# A minibinder against a Chrysoperla carnea acetyltransferase-like protein

Target, the thialysine N-epsilon-acetyltransferase-like protein of Chrysoperla carnea (possibly one domain of it): MDFNNIRIRKAVSNDMIYVAAMIKELAAFENLPDAPQIDHKKLIEDGFESKKPAFKCFVAECLSTNTLVGHAIYFPIYSSWEGRSMFLEDLFVKREYRNHHIGSNLIKAIAKEAFNENCIRIDLHLLSSESPARGFYKKLNAVNLTKNGEGSDWNYVRFRKEAIAKLAE

Starting minibinder, 78 residues: DDEDALTEEEFEREFEILAEIFRAIIEDYREKGPKGDPEEFRSLLAMAANQFVALARMYLPYLVAKVFGPEAAEALAR

The predicted pose of the binder on its target:
Amino acid sequence: MDFNNIRIRKAVSNDMIYVAAMIKELAAFENLPDAPQIDHKKLIEDGFESKKPAFKCFVAECLSTNTLVGHAIYFPIYSSWEGRSMFLEDLFVKREYRNHHIGSNLIKAIAKEAFNENCIRIDLHLLSSESPARGFYKKLNAVNLTKNGEGSDWNYVRFRKEAIAKLAE
Amino acid sequence: DDEDALTEEEFEREFEILAEIFRAIIEDYREKGPKGDPEEFRSLLAMAANQFVALARMYLPYLVAKVFGPEAAEALAR
Repeated sequence: MDFNNIRIRKAVSNDMIYVAAMIKELAAFENLPDAPQIDHKKLIEDGFESKKPAFKCFVAECLSTNTLVGHAIYFPIYSSWEGRSMFLEDLFVKREYRNHHIGSNLIKAIAKEAFNENCIRIDLHLLSSESPARGFYKKLNAVNLTKNGEGSDWNYVRFRKEAIAKLAE
Repeated sequence: DDEDALTEEEFEREFEILAEIFRAIIEDYREKGPKGDPEEFRSLLAMAANQFVALARMYLPYLVAKVFGPEAAEALAR
């Protein structure tokens, strides 16, 4: 495999077939093959065809094989306390390409955009108990707020679709 | 305790996902019909084919080692 010929670029709509497959790939390795509920058509609709795209995406392309080997999904959010921010929803590199700086280069592309847009931070969530990604983000100087006690009292609360519908009546 | 079974299961899942990619490309082409861009269709298929070749090349040494032993797989990899 050629790890020296990897291009990080903004995704185009046709990449979503491959991004959706990578989302499924990770879910299958986590023994949650049915967890992804949307397909490439929904990603195209929400991320590219909408007047207000719901997310942005970078892909990692191996130029020597003409394949996509990683992606990152992110979107702007707003902190009422600190202002403009980004949320990193998804970061994935195919197993065979890991530990060759592709993941960090995807993060760096997002960080460059966030910096140029005057974002104060990039937020993400990790599985609390066993995420091997914790070491990866720590090496990039991310701070685990839950472990440091800075967010330990916050609960994660959700209105599911049925509750939304009832409230909207 | 069977590491080979887990590896085989992983490759089988990857092949299934790749088959879904090919199916999705074909379905999108059929939906667009003559209004689609044939160069975009060719590009999508070419990338899917490249992923198939890459996956198959990773699986071949595993299959050869499982069926014919590790010495045969090592010789083929040279």

The site centred on the target's helical residues Ile17, Tyr18 and Ala21. Around this hydrophobic patch lay its His40 and Lys41, a strand from Asn66 to Leu68, and a charged area including Glu25, Lys94, Arg95 and Glu96. The binder faced the site with two helices.

All structures and outcomes were computed, and none was measured experimentally. Each design was made by editing the incumbent, the best binder up to that point.

## 1. A24P and I25V

The binder's Ala24 and Ile25, in helix 1, both rested against target Ile17. With A24P and I25V, predicted association deteriorated sharply, and no reliable pose emerged. Proline probably disrupted the helix, although its effect was not separated from that of the valine. The starting design remained the incumbent.

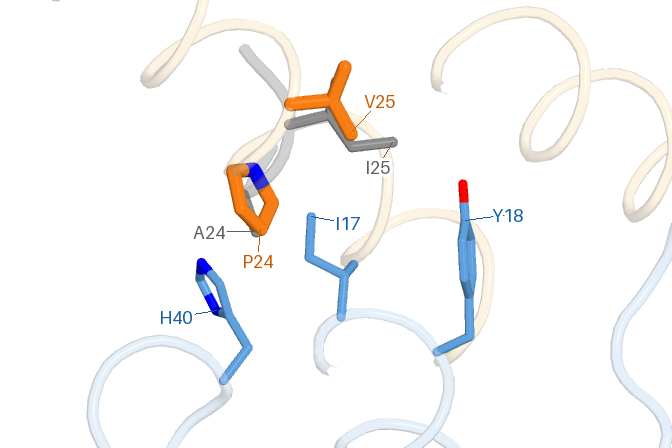
A24P and I25V beside target Ile17, Tyr18 and His40, with old side chains gray, new ones orange and target residues blue. These views use one predicted model apiece and draw its polar contacts as dashes; the text follows the consensus of the predictions, so the two can differ.

## 2. Q51E

In helix 2, binder Gln51 lay against target Tyr18 and Thr67. Following Q51E, the binder was predicted to bind about as tightly as the incumbent, which was retained. Glu51 kept both contacts and added a salt bridge to target Lys94, whose benefit may have been offset by the cost of desolvating the charge.

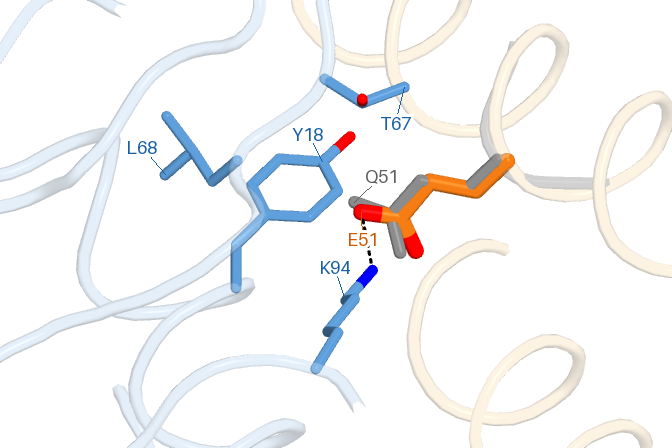
Q51E with target Tyr18, Thr67, Leu68 and Lys94.

## 3. A24S

This edit put a hydroxyl on binder Ala24, which touched target Ile17. The A24S variant's predicted affinity was maintained, and the incumbent stayed. Serine made the same contact, suggesting room for a small polar group there.

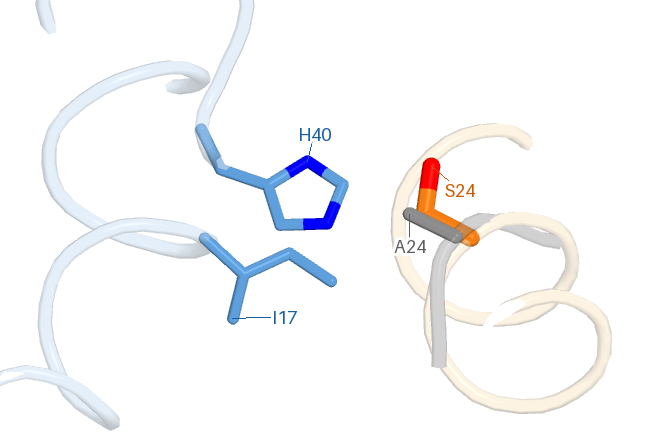
A24S with target Ile17 and His40.

## 4. L44P and A48S

Binder Leu44 and Ala48, in helix 2, hydrogen-bonded through their backbones to target Tyr18, and the leucine also touched target Asn14. With L44P and A48S, modelled association became far weaker, and both edits were dropped. The binder could not be placed with confidence. Proline plausibly distorted the backbone that held the tyrosine, though serine may have contributed.

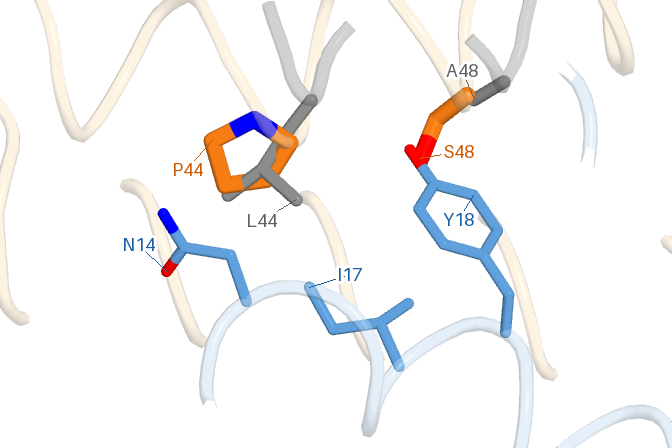
L44P and A48S with target Asn14, Ile17 and Tyr18.

## 5. A24V and D28S

Binder Ala24 touched target Ile17, while Asp28, a turn along helix 1, hydrogen-bonded to target His40 and formed a salt bridge with target Lys41. Following A24V and D28S, binding was expected to be about as tight as before, so the incumbent stood.

Val24 reached both target Ile17 and His40, Ser28 had no lasting partner, and binder Asn50 gained packing against target Thr65. Either the added packing compensated or the aspartate's bonds had contributed little.

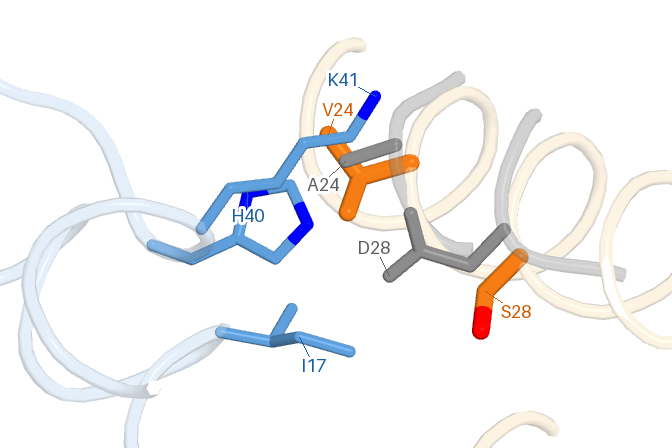
A24V and D28S with target Ile17, His40 and Lys41.

## 6. I21L and N50Q

Binder Ile21, in helix 1, sat among target Ile17, Tyr18 and Ala21. Binder Asn50, in helix 2, hydrogen-bonded to the backbone of target Thr65. The I21L and N50Q variant's predicted affinity decreased, and it was set aside. No trustworthy pose was available to explain the loss. Leucine's different branching may have fitted poorly, or glutamine may have overshot the hydrogen bond.

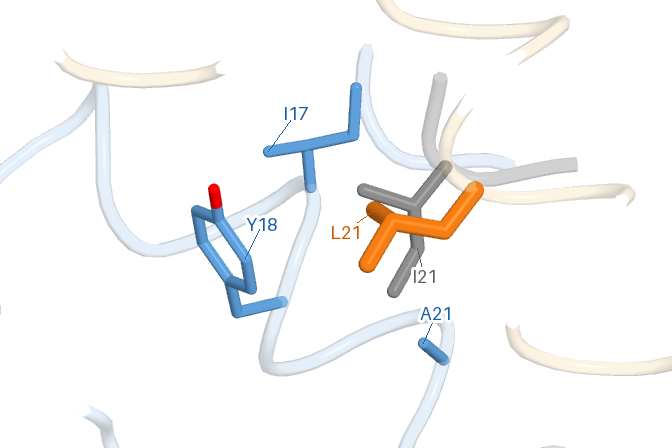
I21L with target Ile17, Tyr18 and Ala21.

## 7. M47L

From helix 2, binder Met47 contacted target Tyr18, Asn66 and Leu68. With M47L, computed association deteriorated, so methionine stayed. The binding pose was uncertain, but the shorter, branched leucine was perhaps less able to fit between the tyrosine and the strand.

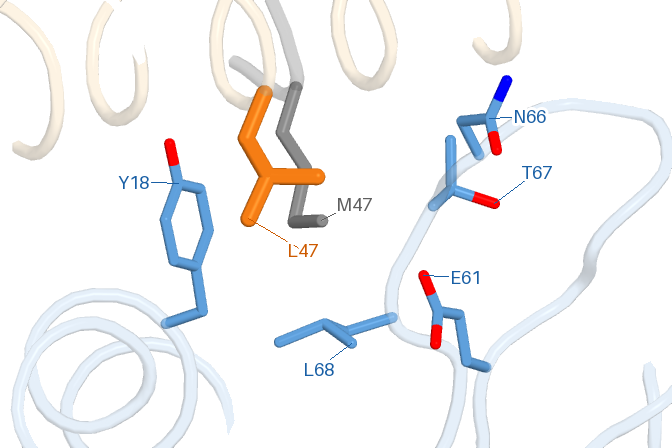
M47L with target Tyr18, Glu61, Asn66, Thr67 and Leu68.

## 8. D4N and E14R

Binder Asp4, in the N-terminal loop, had no stable target contact, while Glu14 in helix 1 lay against the similarly charged target Glu25. Following D4N and E14R, the binder was predicted to bind more tightly and became the incumbent.

Arg14 formed salt bridges with target Glu25 and Glu96, despite lying near target Lys94. Asn4 touched target Arg95 and hydrogen-bonded to the backbone of target Arg98. Binder Glu3, Glu10 and Gln51 gained contacts with target Asn99, Arg95 and Lys94, respectively. Turning repulsion into attraction was a likely cause, but neither edit was tested alone.

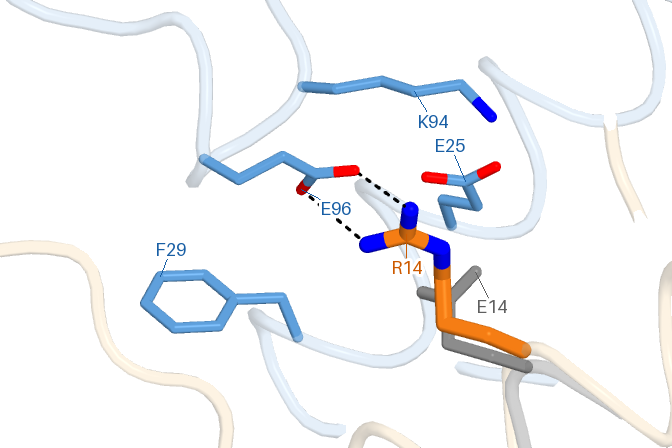
E14R with target Glu25, Phe29, Lys94 and Glu96.

## 9. L44G

This edit removed the side chain of binder Leu44, which met target Asn14. The L44G variant's predicted affinity fell steeply, and leucine was kept. The backbone bond to target Tyr18 survived, but the Asn14 contact vanished, as did binder loop contacts with target Arg95, Arg98 and Asn99. Binder Arg14 also came near the positive target Arg95. Glycine probably cost both packing and helix stability.

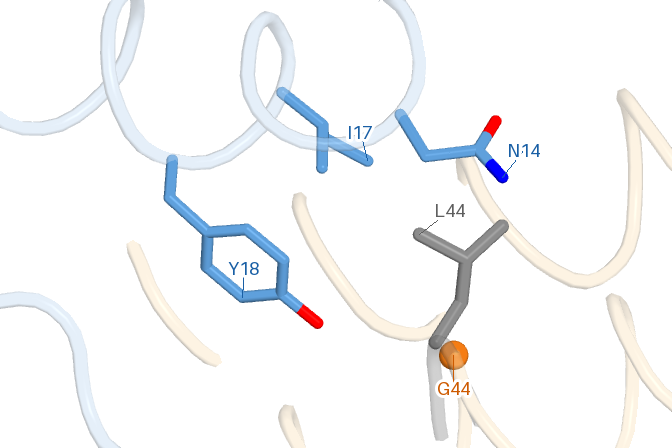
L44G with target Asn14, Ile17 and Tyr18.

## 10. N4S and L6N

In the binder's loop, Asn4 and Leu6 both touched target Arg95, and Asn4 bonded to the backbone of target Arg98. With N4S and L6N, predicted association seemed to hold, and the incumbent was unchanged. Neither new residue engaged the target steadily, and binder Glu3 and Ala5 lost hydrogen bonds too. These loop contacts apparently mattered little, pointing to Arg14 as the likelier source of the gain in design 8.

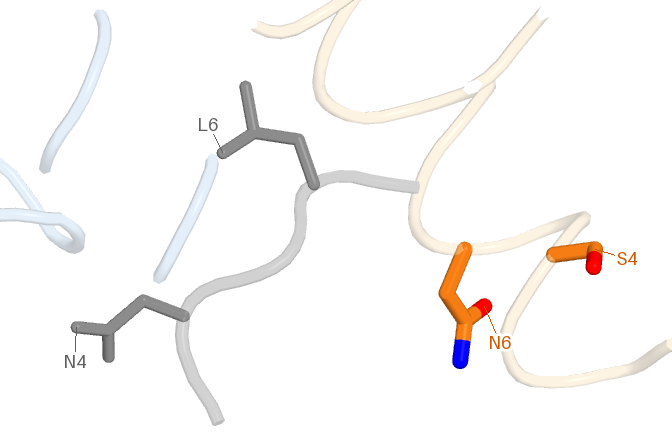
N4S and L6N, with the old binder overlaid on the new pose and no target residue near enough to draw.

## 11. Q51M

Binder Gln51 now lay against target Tyr18 and Thr67 while hydrogen-bonding to the target's Lys94 and Leu68 backbone. Following Q51M, the binder was expected to bind more tightly, making it the new incumbent. Met51 kept the packing without the hydrogen bonds. Its flexible, nonpolar side chain may have suited the aromatic ring better than the amide had.

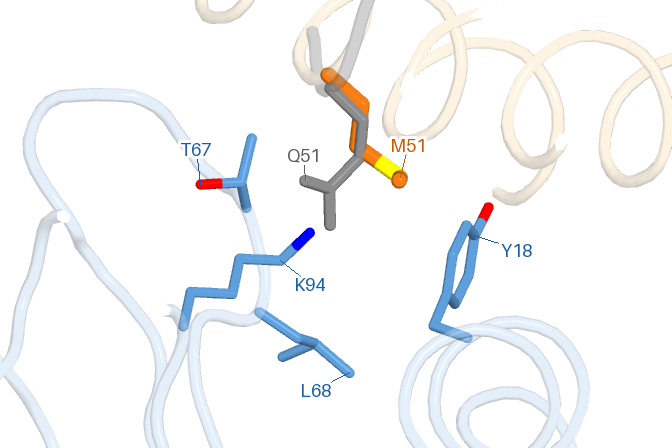
Q51M with target Tyr18, Thr67, Leu68 and Lys94.

## 12. L6Q and R14I

Binder Leu6 touched target Arg95, and binder Arg14 paired with target Glu25 and Glu96. The L6Q and R14I variant's computed affinity decreased greatly, and it was discarded. Neither replacement found a steady partner, and loop hydrogen bonds to target Arg95, Arg98 and Asn99 disappeared. Since design 10 had tolerated losing Leu6, the missing salt bridges were the more probable cause.

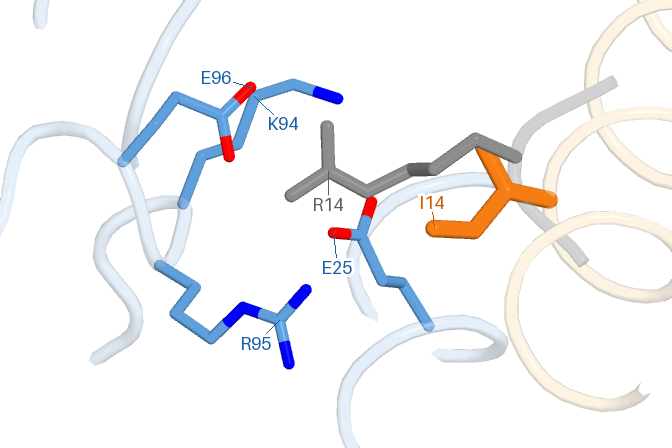
R14I with target Glu25, Lys94, Arg95 and Glu96.

## 13. E10W and I17D

In helix 1, binder Glu10 formed a salt bridge with target Arg95, and the binder's own Ile17 rested on target Ala21 and Glu25. With E10W and I17D, modelled association deteriorated, and neither edit was kept.

Trp10 lay against target Arg95 and Glu96 without the salt bridge. Asp17 lost the isoleucine's packing and brought negative charge near target Glu25, while the binder's loop shed hydrogen bonds. Either edit could have accounted for the decline.

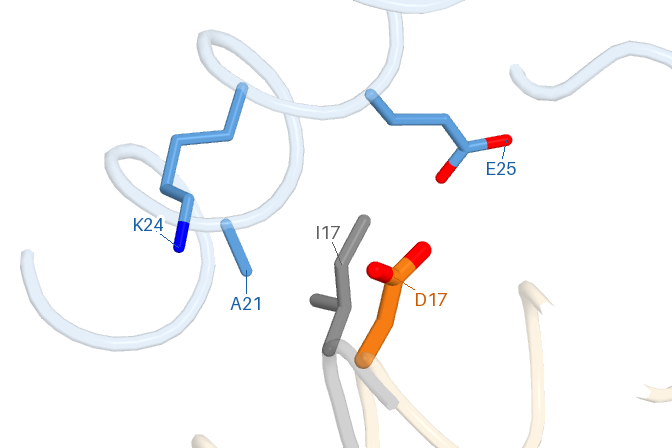
I17D with target Ala21, Lys24 and Glu25.

## 14. R14E and E40L

Binder Arg14 bridged target Glu25 and Glu96, while binder Glu40, in helix 2, touched and hydrogen-bonded to target Asn14. Following R14E and E40L, the binder was predicted to bind less tightly, leaving the incumbent in place.

Glu14 paired with target Lys94 but again faced target Glu25. Leu40 touched target Asn14 without the hydrogen bond, and binder Leu44 lost its contact with that residue. Renewed repulsion fitted the earlier results, though the losses around Asn14 may also have counted.

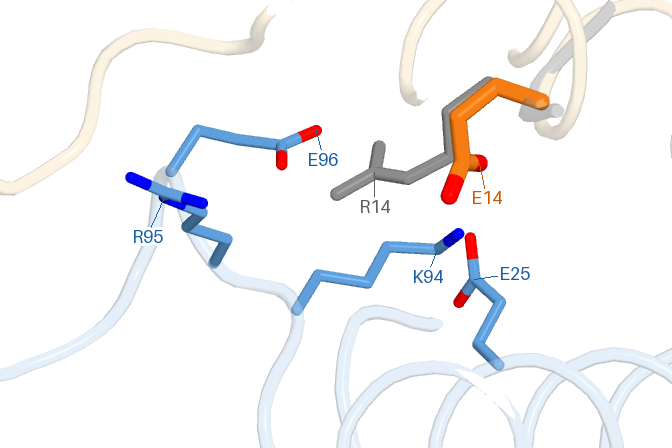
R14E with target Glu25, Lys94, Arg95 and Glu96.

## 15. R13T and M51E

Binder Arg13, in helix 1, leaned on target Ala28, and binder Met51 on target Tyr18 and Thr67. The R13T and M51E variant's predicted affinity increased, and it became the incumbent.

Thr13 only grazed target Ala28, while Glu51 kept the packing and formed a salt bridge with target Lys94. Binder Asn4 gained contact with target Glu96, and binder Met47 lost target Leu68. Glutamate had merely matched glutamine in design 2, so the gain may have come from R13T or from the changed charges around Glu51 once Arg14 was present. The contacts did not settle this.

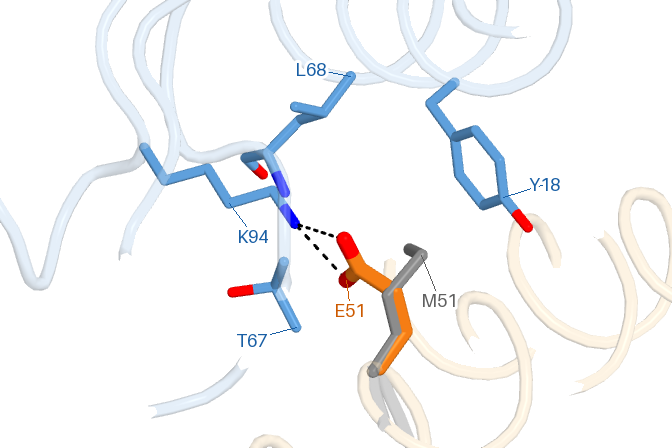
M51E with target Tyr18, Thr67, Leu68 and Lys94.

## The resulting binder

Design 15 was the best overall, carrying D4N, R13T, E14R and Q51E relative to the start. Its predicted binding was far better than the starting binder's, and its interface was modelled with confidence.

Final sequence: DDENALTEEEFETRFEILAEIFRAIIEDYREKGPKGDPEEFRSLLAMAANEFVALARMYLPYLVAKVFGPEAAEALAR

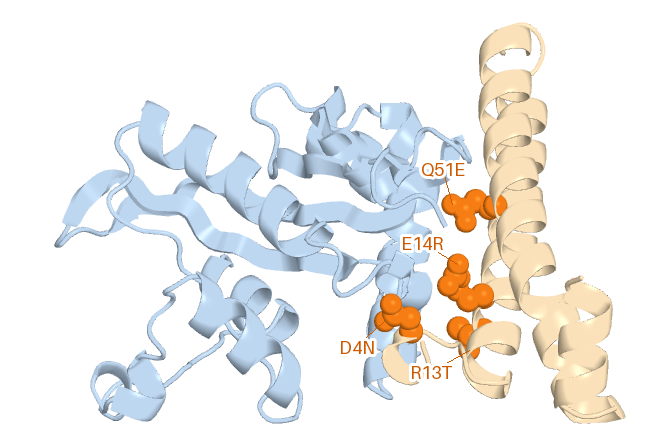
The final complex, with the target pale blue, the binder pale orange and side chains that differ from the start as orange spheres.

## What this target wants from a binder

The predictions favored a hydrophobic centre, with binder Ile17 and Ile21 against the target helix bearing Ala21, Leu44 beside target Asn14, and Met47 against target Tyr18. Single edits supported Leu44 and Met47, whereas the evidence for the isoleucines came from paired edits.

Around that centre they favored complementary charges, most consistently binder Arg14 facing target Glu25 and Glu96. The best design also paired binder Glu10 with target Arg95. Binder position 51 suited a side chain long enough to lie along target Tyr18 and Thr67, either methionine or, alongside Thr13 and Arg14, glutamate. Binder positions 4, 6, 24 and 28 tolerated some substitution.

The predictions argued against proline in the contact helices, glycine at binder position 44, leucine at 47, and designs that removed Arg14 or placed an acidic side chain at 14 or 17, next to target Glu25.